# Tuning a nanobody against a bacterial (2Fe-2S)-binding protein

The target is a bacterial (2Fe-2S)-binding protein, or possibly one domain of it. The site is mostly loops, together with a short stretch of helix and a few strand residues.

Target sequence: MPKLTVEGVGEFEVPAGKRLVLALVDEAGVDQLHACGGKAACTTCKVEFVSGEPDQMTEAEKRVLAAKGLSGVRLSCQIACDADLAVRCVSRFAGSGRKNAGTRPGDAIDPPPAWTTKG

The binder is a 124-residue nanobody (VHH), which starts as: EVQLVESGGGVVQPGGSLRLSCAASGFTFSNTNFYWYRQAAGIERELIASINRLGFTEYVDSVKGRFTISRDNSENTMYLQMNSLRAEDTGLYYCAAIPYRRTGSYWDYTYLYWGQGTLVTVSS

Modelled complex:
């Protein structure tokens, strides 16, 4: 089982292939924001990688990060836990001033993934 | 009805200790992330400690090593043990909670709820 490390929180065994955004909520117990419901329509599911960042990303993730001019972060809703990962959770519901964190993302990466490389 | 009731505040000398309690009802305690915030006069509330539903804790640097957050799921109560108190620790201390709803293996959460606050005064 892949190991998910959340800096300042702990280490967790997670099901292989589980969406990172869901592993942060379910296994790590983090109040991770996902305002758009994990559809790559926002950036509130962003995390910073410490180690294990995948070389591939979905086209949806690449598009949103480029459109927002963001670097140094990845969208946890667009990443599957296929290997050991270490991240910092930089976008939390507590302290955000929001009324809620957004609808829980579905089990599968949405929109259906079209894989590309970082670039 | 969600209720969070803080208690244990009071007046204490610098270097002293206090233990705050937060009694919770209206939701499943064991499925809930809990937080302590404090608010000094004229300043916005600040998050100072958290404990998630799995028991993992986080602290801001200004309280790390002096304050300990804990929970007792059998008593539906969350605690903040405050040691080595300083004048700058004076303020209203709020319990806050994010109850998670569980359906099978599925976790969902909706709102952050607040208690009324309990006053801590550190003065000689």

Numbering is sequential along each chain and follows no antibody scheme. All structures and binding outcomes here are computed, with no measurements behind them.

In the starting model, the binder's Asn33 (CDR1), Asn52 and Arg53 (CDR2) and Tyr100 (CDR3) hydrogen-bond to the target backbone between Val25 and Val30, where the helix runs into a loop. Binder Phe56 rests on target Val9 and Phe12, and binder Glu58 forms a salt bridge with target Arg92. CDR3 also reaches the target loop from Phe93 to Arg104. Each design below is made from the best design so far and compared with it.

## Design 1: Phe56Ile and Tyr109Gln

After Phe56Ile and Tyr109Gln, the binder is predicted to hold on to the target more loosely than the starting design does. Phe56 covers target Val9 and Phe12, while Tyr109 lies against target Val25, Asp31, Phe93 and Ala101 and hydrogen-bonds to the backbone of target Gln32. The variant cannot be placed reliably, so its contacts are unknown. Taking broad rings away from largely nonpolar surfaces is a plausible cost, and the starting design stays.

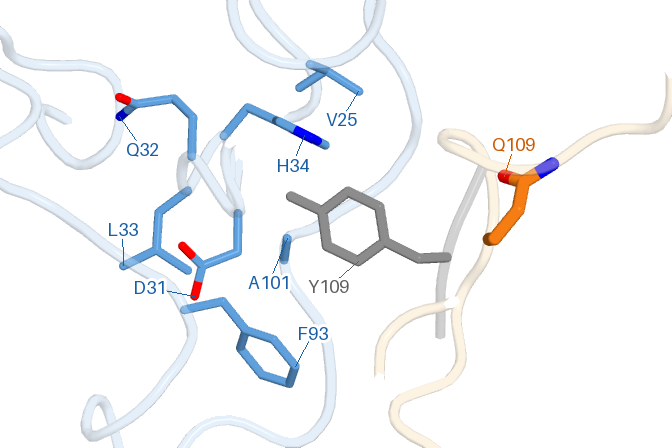
Tyr109Gln near target Val25, Asp31, Gln32 and Phe93, with the old side chain gray, the new one orange and the target's residues blue. Dashes in these pictures mark polar contacts in a single prediction; the discussion ignores those that don't recur across predictions.

## Design 2: Tyr106Gly and Leu112Glu

The way I read the prediction, Tyr106Gly with Leu112Glu is a large gain for binding. Tyr106 leans on target Arg104, whereas glycine only grazes that residue and target Asp26. Position 112 goes the other way: leucine hardly reaches target Phe93, but glutamate lies along Phe93 and Ala94 and hydrogen-bonds to the target's Gly95 backbone. Binder Ile98 also gains contact with target Ala94, and binder Trp107 a backbone hydrogen bond to target Asp26.

Glutamate probably suits this loop because its carbon stem can pack while its carboxylate accepts a bond from the backbone. Glycine may also help CDR3 settle, so neither change gets sole credit. Both are carried forward.

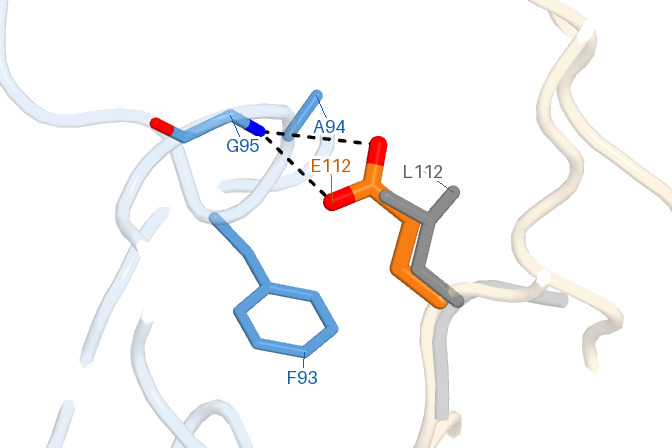
Leu112Glu beside target Phe93, Ala94 and Gly95.

## Design 3: Glu58Tyr and Tyr100Ser

In this binder, Glu58Tyr with Tyr100Ser sharply reduces predicted binding. Tyr58 touches target Gly8, giving up glutamate's contact with target Val9 and its salt bridge to target Arg92. Ser100 makes no lasting contact, so the bond to the target's Val30 backbone goes too. Binder Leu54, Phe56 and Tyr109 also lose contacts, and new hydrogen bonds from binder Tyr35 and Tyr37 apparently cannot compensate. Design 2 remains the best design so far.

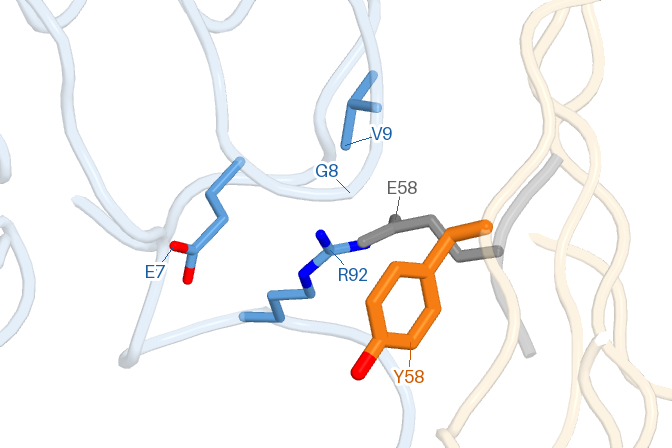
Glu58Tyr with target Gly8, Val9 and Arg92.

## Design 4: Tyr35Arg and Trp107Tyr

According to the prediction, Tyr35Arg and Trp107Tyr make the binder much worse at holding the target. Tyr35 sits against target Ala94. Trp107 rests on target Asp26 and uses its own backbone to bond to target Asp26 and Arg104. No trustworthy arrangement emerges for the variant, so I can only suggest that adding a charge at a nonpolar contact, shrinking the tryptophan ring, or both, spoils the fit. Neither change is kept.

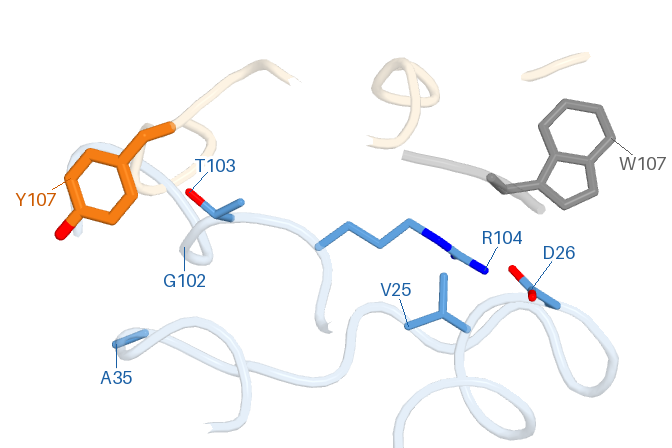
Trp107Tyr laid onto the earlier design's pose, near target Asp26, Gly102, Thr103 and Arg104.

## Design 5: Arg53Ser and Tyr100Ser

If this binder is changed by Arg53Ser and Tyr100Ser, it is expected to bind the target far less strongly. Arg53 hydrogen-bonds to the backbone of target Val25 and Asp26, and Tyr100 to that of target Val30. Serine can form hydrogen bonds too, but is probably too short to span these gaps. The variant's placement is too uncertain to check that, and the pair is dropped.

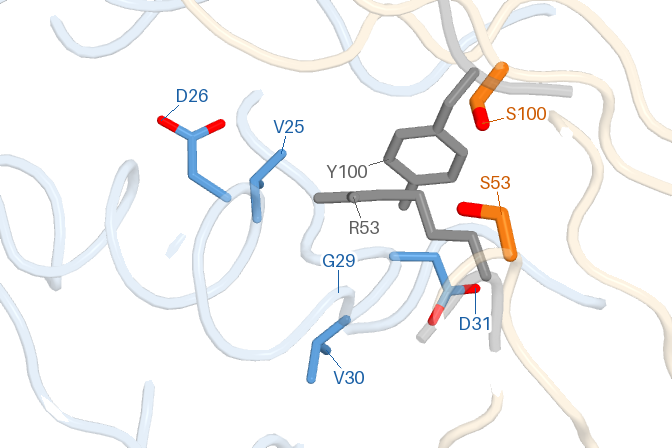
Arg53Ser and Tyr100Ser with target Val25, Asp26 and Val30.

## Design 6: Glu58Gly and Trp107Tyr

After Glu58Gly and Trp107Tyr, the modelled binder holds on far more loosely than the best design so far, and has no dependable position on the target. Glycine has no side chain to replace Glu58 against target Val9 and Arg92, and tyrosine offers target Asp26 a smaller ring than Trp107 does. Either could be responsible, and design 2 stays.

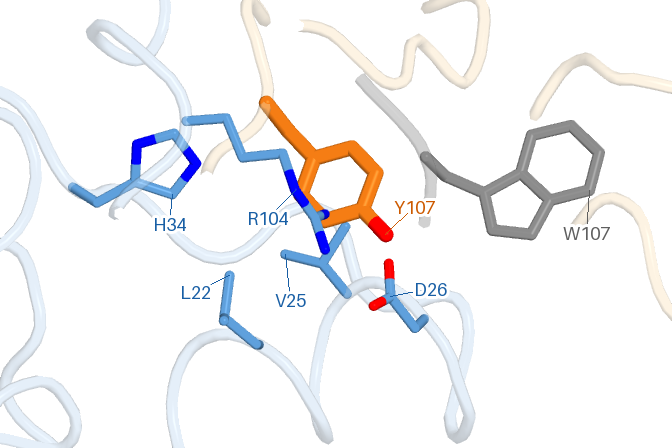
Trp107Tyr superimposed on the earlier design's pose, with target Val25, Asp26 and Arg104.

## Design 7: Phe56Tyr and Glu58Ala

As I see it, Phe56Tyr with Glu58Ala is a large predicted loss for binding. Tyrosine retains the ring that meets target Val9 and Phe12, while alanine removes the charge that pairs with target Arg92. Glu58Ala is chemically the more drastic change, but this pair cannot separate the two and gives no reliable complex to inspect. The variant is set aside.

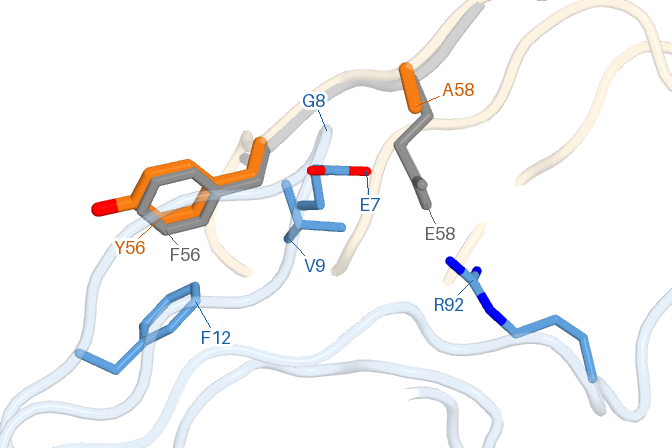
Phe56Tyr and Glu58Ala laid onto the earlier design's pose, with target Val9, Phe12 and Arg92.

## Design 8: Leu54Gly and Glu58Gly

In this binder, Leu54Gly with Glu58Gly greatly reduces computed binding. The changes strip away the side chains that meet target Ala28 (from Leu54) and target Val9 and Arg92 (from Glu58). The extra glycines may also make CDR2 floppier, although where this variant sits is unresolved. Neither is carried forward.

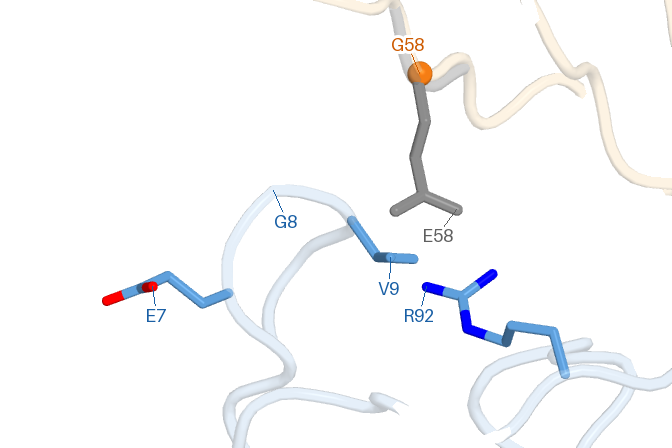
Glu58Gly overlaid on the earlier design's pose, near target Gly8, Val9 and Arg92.

## Design 9: Leu54Asn and Ser105Asn

According to the prediction, Leu54Asn and Ser105Asn make the binder worse at holding the target. Position 54 trades nonpolar contact with target Ala28 for a hydrogen bond to the backbone of target Glu27. Position 105 only skims target Asp26, before and after. A polar group must shed water to bond at an interface, so the new bond may not repay the lost packing. Design 2 stays.

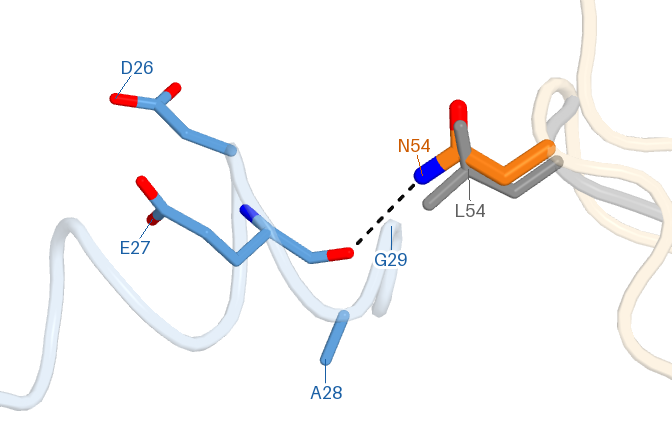
Leu54Asn beside target Glu27, Ala28 and Gly29.

## Design 10: Asn33Tyr and Leu54Tyr

With Asn33Tyr and Leu54Tyr, this binder is expected to bind much less strongly. Asn33 bonds to the backbone of target Gly29, and Leu54 touches target Ala28 next door. Bulky rings may crowd this end of the helix, though the model offers no firm placement to confirm it. Both changes are discarded.

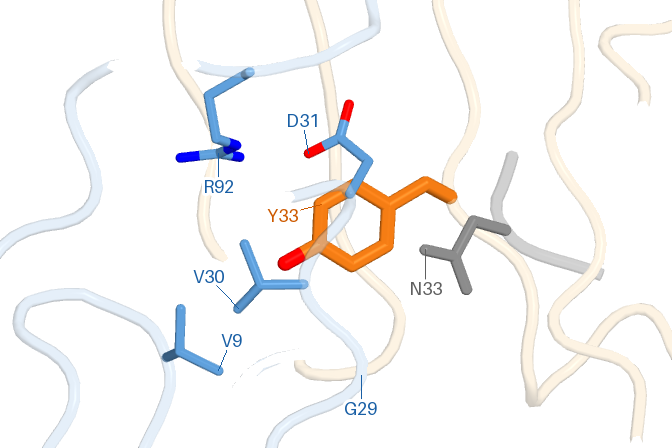
Asn33Tyr with target Gly29, Val30, Asp31 and Arg92.

## Design 11: Asn33Tyr and Trp107Asn

After Asn33Tyr and Trp107Asn, the binder is predicted to grip far more loosely than the best design so far. Tyr33 keeps the bond to the target's Gly29 backbone and adds packing against target Gly29, Val30 and Asp31, so a ring can fit here. Asn107, however, loses tryptophan's contacts with target Asp26 and Arg104 and merely brushes target Gly102 and Thr103.

Among other shifts, binder Arg53 loses its bond to target Asp26, and binder Arg102 comes close to the like-charged target Arg104. I suspect the missing tryptophan, but cannot clear Tyr33. Design 2 remains in place.

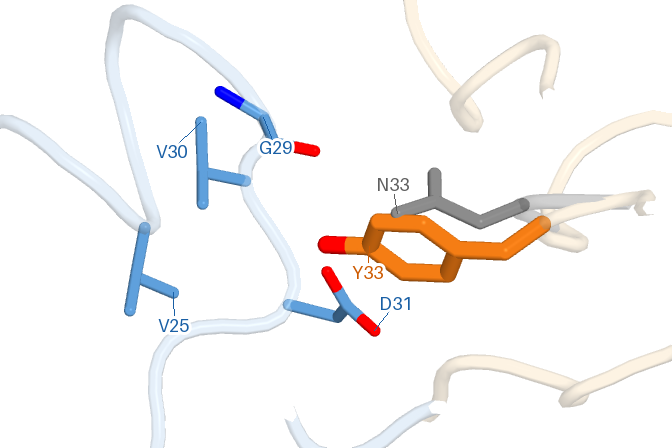
Asn33Tyr near target Val25, Gly29, Val30 and Asp31.

## Design 12: Phe56Tyr and Thr110Arg

The way I read the model, Phe56Tyr with Thr110Arg is a large gain for binding. Tyr56 covers target Val9 and Phe12 just as phenylalanine does. Thr110 makes only glancing contact with the target loop, whereas the longer arginine settles against target Asn100. Nearby, binder Trp107 gains packing against target Asn100 and Gly102, and binder Gly106 forms a backbone-to-backbone hydrogen bond with target Arg104. In exchange, binder Leu54, Ile98 and Trp107 give up contacts with target Ala28, Asp31 and Asp26, respectively.

A better-seated CDR3 is my likeliest explanation, although neither change is tested alone. Since Tyr56 is tolerated here, Glu58Ala becomes the stronger suspect in design 7. Both changes are kept, making this the best design so far.

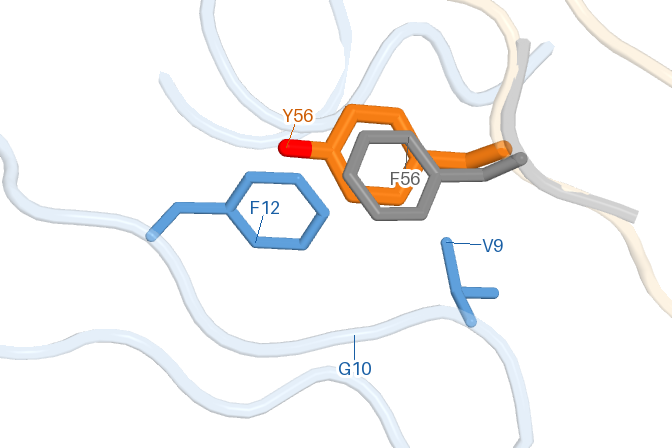
Phe56Tyr with target Val9, Gly10 and Phe12.

## Design 13: Glu58Trp and Tyr100Ala

In this binder, Glu58Trp with Tyr100Ala cuts predicted binding steeply. Like tyrosine in design 3, Trp58 lies against target Gly8 and gives up target Val9 and Arg92, suggesting that a ring is a poor substitute for the charge. Tyr100, which in design 12 rests on target Val25, becomes an alanine with no persistent contact. Binder Gly106 and Trp107 also lose their newly gained contacts, though Trp107 recovers earlier backbone bonds. Design 12 stays.

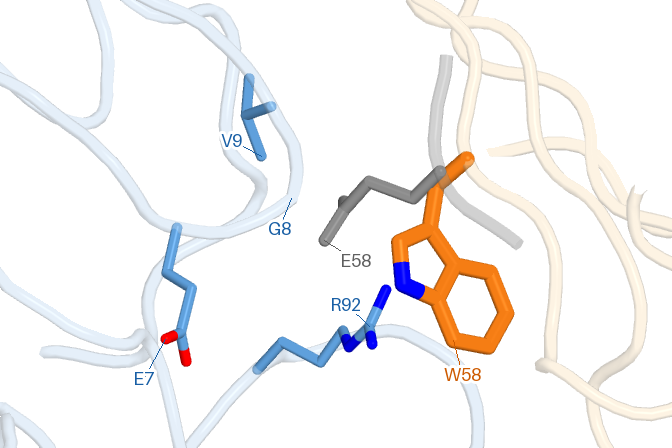
Glu58Trp near target Gly8, Val9 and Arg92.

## Design 14: Trp107Arg and Glu112Leu

According to the prediction, Trp107Arg and Glu112Leu leave the binder far worse at holding the target. Trp107 spreads across target Asn100, Gly102 and Thr103, and arginine would replace that broad ring with a positive charge near target Arg104. Leucine's side chain cannot make Glu112's hydrogen bond to the target's Gly95 backbone. These are inferences, as the variant finds no convincing position, and the pair is dropped.

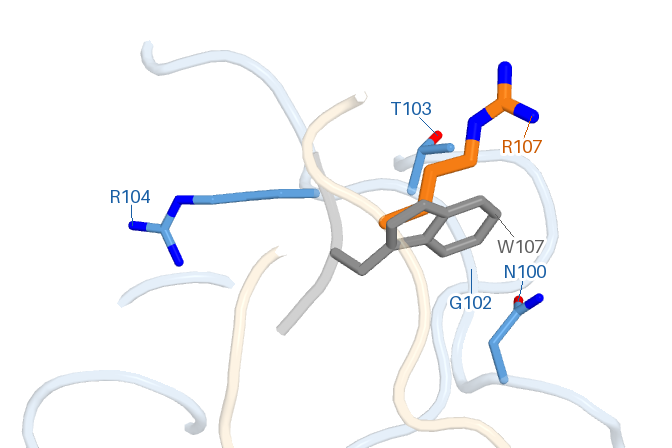
Trp107Arg laid onto the earlier design's pose, with target Asn100, Gly102, Thr103 and Arg104.

## Design 15: Asn52Thr and Glu112Ile

If this binder takes Asn52Thr and Glu112Ile, it is expected to bind far less strongly. Asn52 bonds to the backbone of target Ala28 and Gly29, while threonine scarcely reaches Gly29. Ile112 meets target Phe93 but loses glutamate's contact with target Ala94 and bond to target Gly95. Binder Leu47 and Tyr56 gain packing, while binder Arg53, Glu58 and Gly106 lose contacts. Extra packing seems not to make up for lost bonds to the target backbone, and neither change is kept.

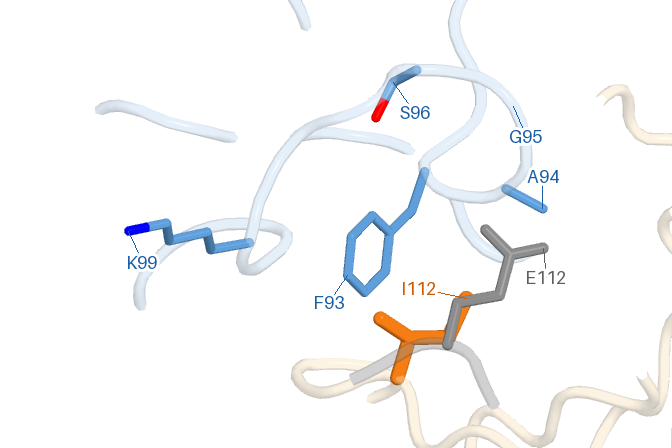
Glu112Ile beside target Phe93, Ala94 and Gly95.

## Design 16: Asn52Thr and Thr57Ala

After Asn52Thr and Thr57Ala, the binder's computed hold is much looser than that of the best design so far, and its placement is uncertain. Thr57 is only at the fringe of target Gly8 and Val9, so I lean toward blaming the loss of Asn52's amide, which bonds to target Ala28 and Gly29. Thr57 could still matter for the shape of CDR2. Design 12 stays.

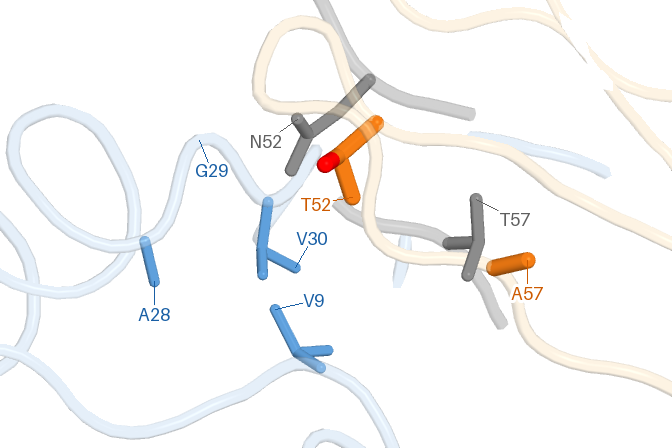
Asn52Thr and Thr57Ala with target Val9, Ala28 and Gly29.

## Design 17: Leu54Tyr and Arg102Ser

To my eye, Leu54Tyr with Arg102Ser is a large loss for predicted binding. Leu54 sits against target Gly29, and binder Arg102 is close to target Arg104. Removing that like-charge pairing might seem helpful, so the old contacts do not readily explain the result, and no reliable new ones are available. Leu54Tyr also appears in design 10, hinting that the ring is too bulky here. The pair is not kept.

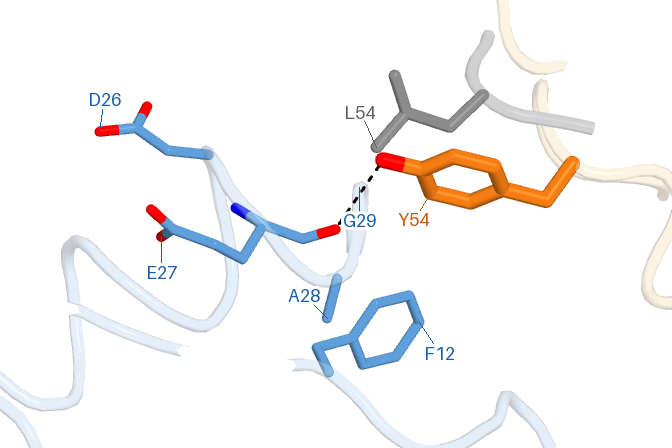
Leu54Tyr near target Phe12, Glu27, Ala28 and Gly29.

## What this target wants from a binder

The best design overall is design 12, which carries Phe56Tyr, Tyr106Gly, Thr110Arg and Leu112Glu. It is predicted to bind far better than the start, with a confidently modelled interface.

Final sequence: EVQLVESGGGVVQPGGSLRLSCAASGFTFSNTNFYWYRQAAGIERELIASINRLGYTEYVDSVKGRFTISRDNSENTMYLQMNSLRAEDTGLYYCAAIPYRRTGSGWDYRYEYWGQGTLVTVSS

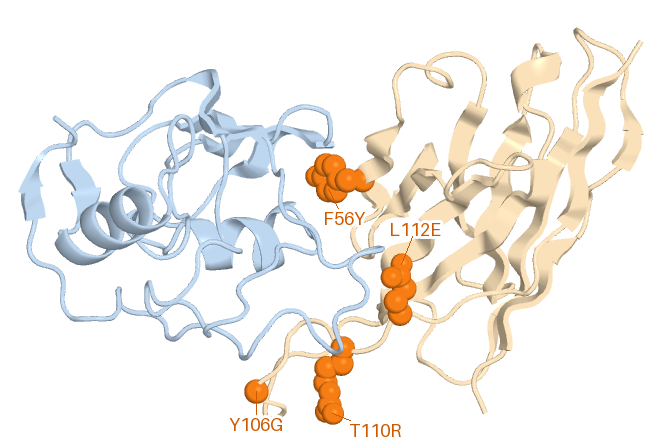
The whole final complex, with the target pale blue, the binder pale orange and the side chains that differ from the start as orange spheres.

Because every change comes paired with another, single-position preferences are inferences. The predictions favor polar side chains that reach exposed target backbone: binder Asn33, Asn52 and Arg53 at the end of the helix, and binder Glu112 at target Gly95. They also favor an aromatic ring at binder position 56 over target Val9 and Phe12, glutamate at binder 58 opposite target Arg92, and leucine at binder 54.

For packing, they favor keeping binder Tyr35, Tyr100, Trp107 and Tyr109. Glycine at binder 106 and a long arginine at binder 110 accompany the closer fit of CDR3 along target Asn100 to Arg104.

The predictions argue against replacing the binder's Glu58, shortening its backbone-binding side chains, making its position 112 nonpolar or giving up its interface rings. Bulky tyrosines at binder 33 and 54 also fare poorly in the pairs tried. On this target, new contacts rarely seem to repay the loss of those anchors.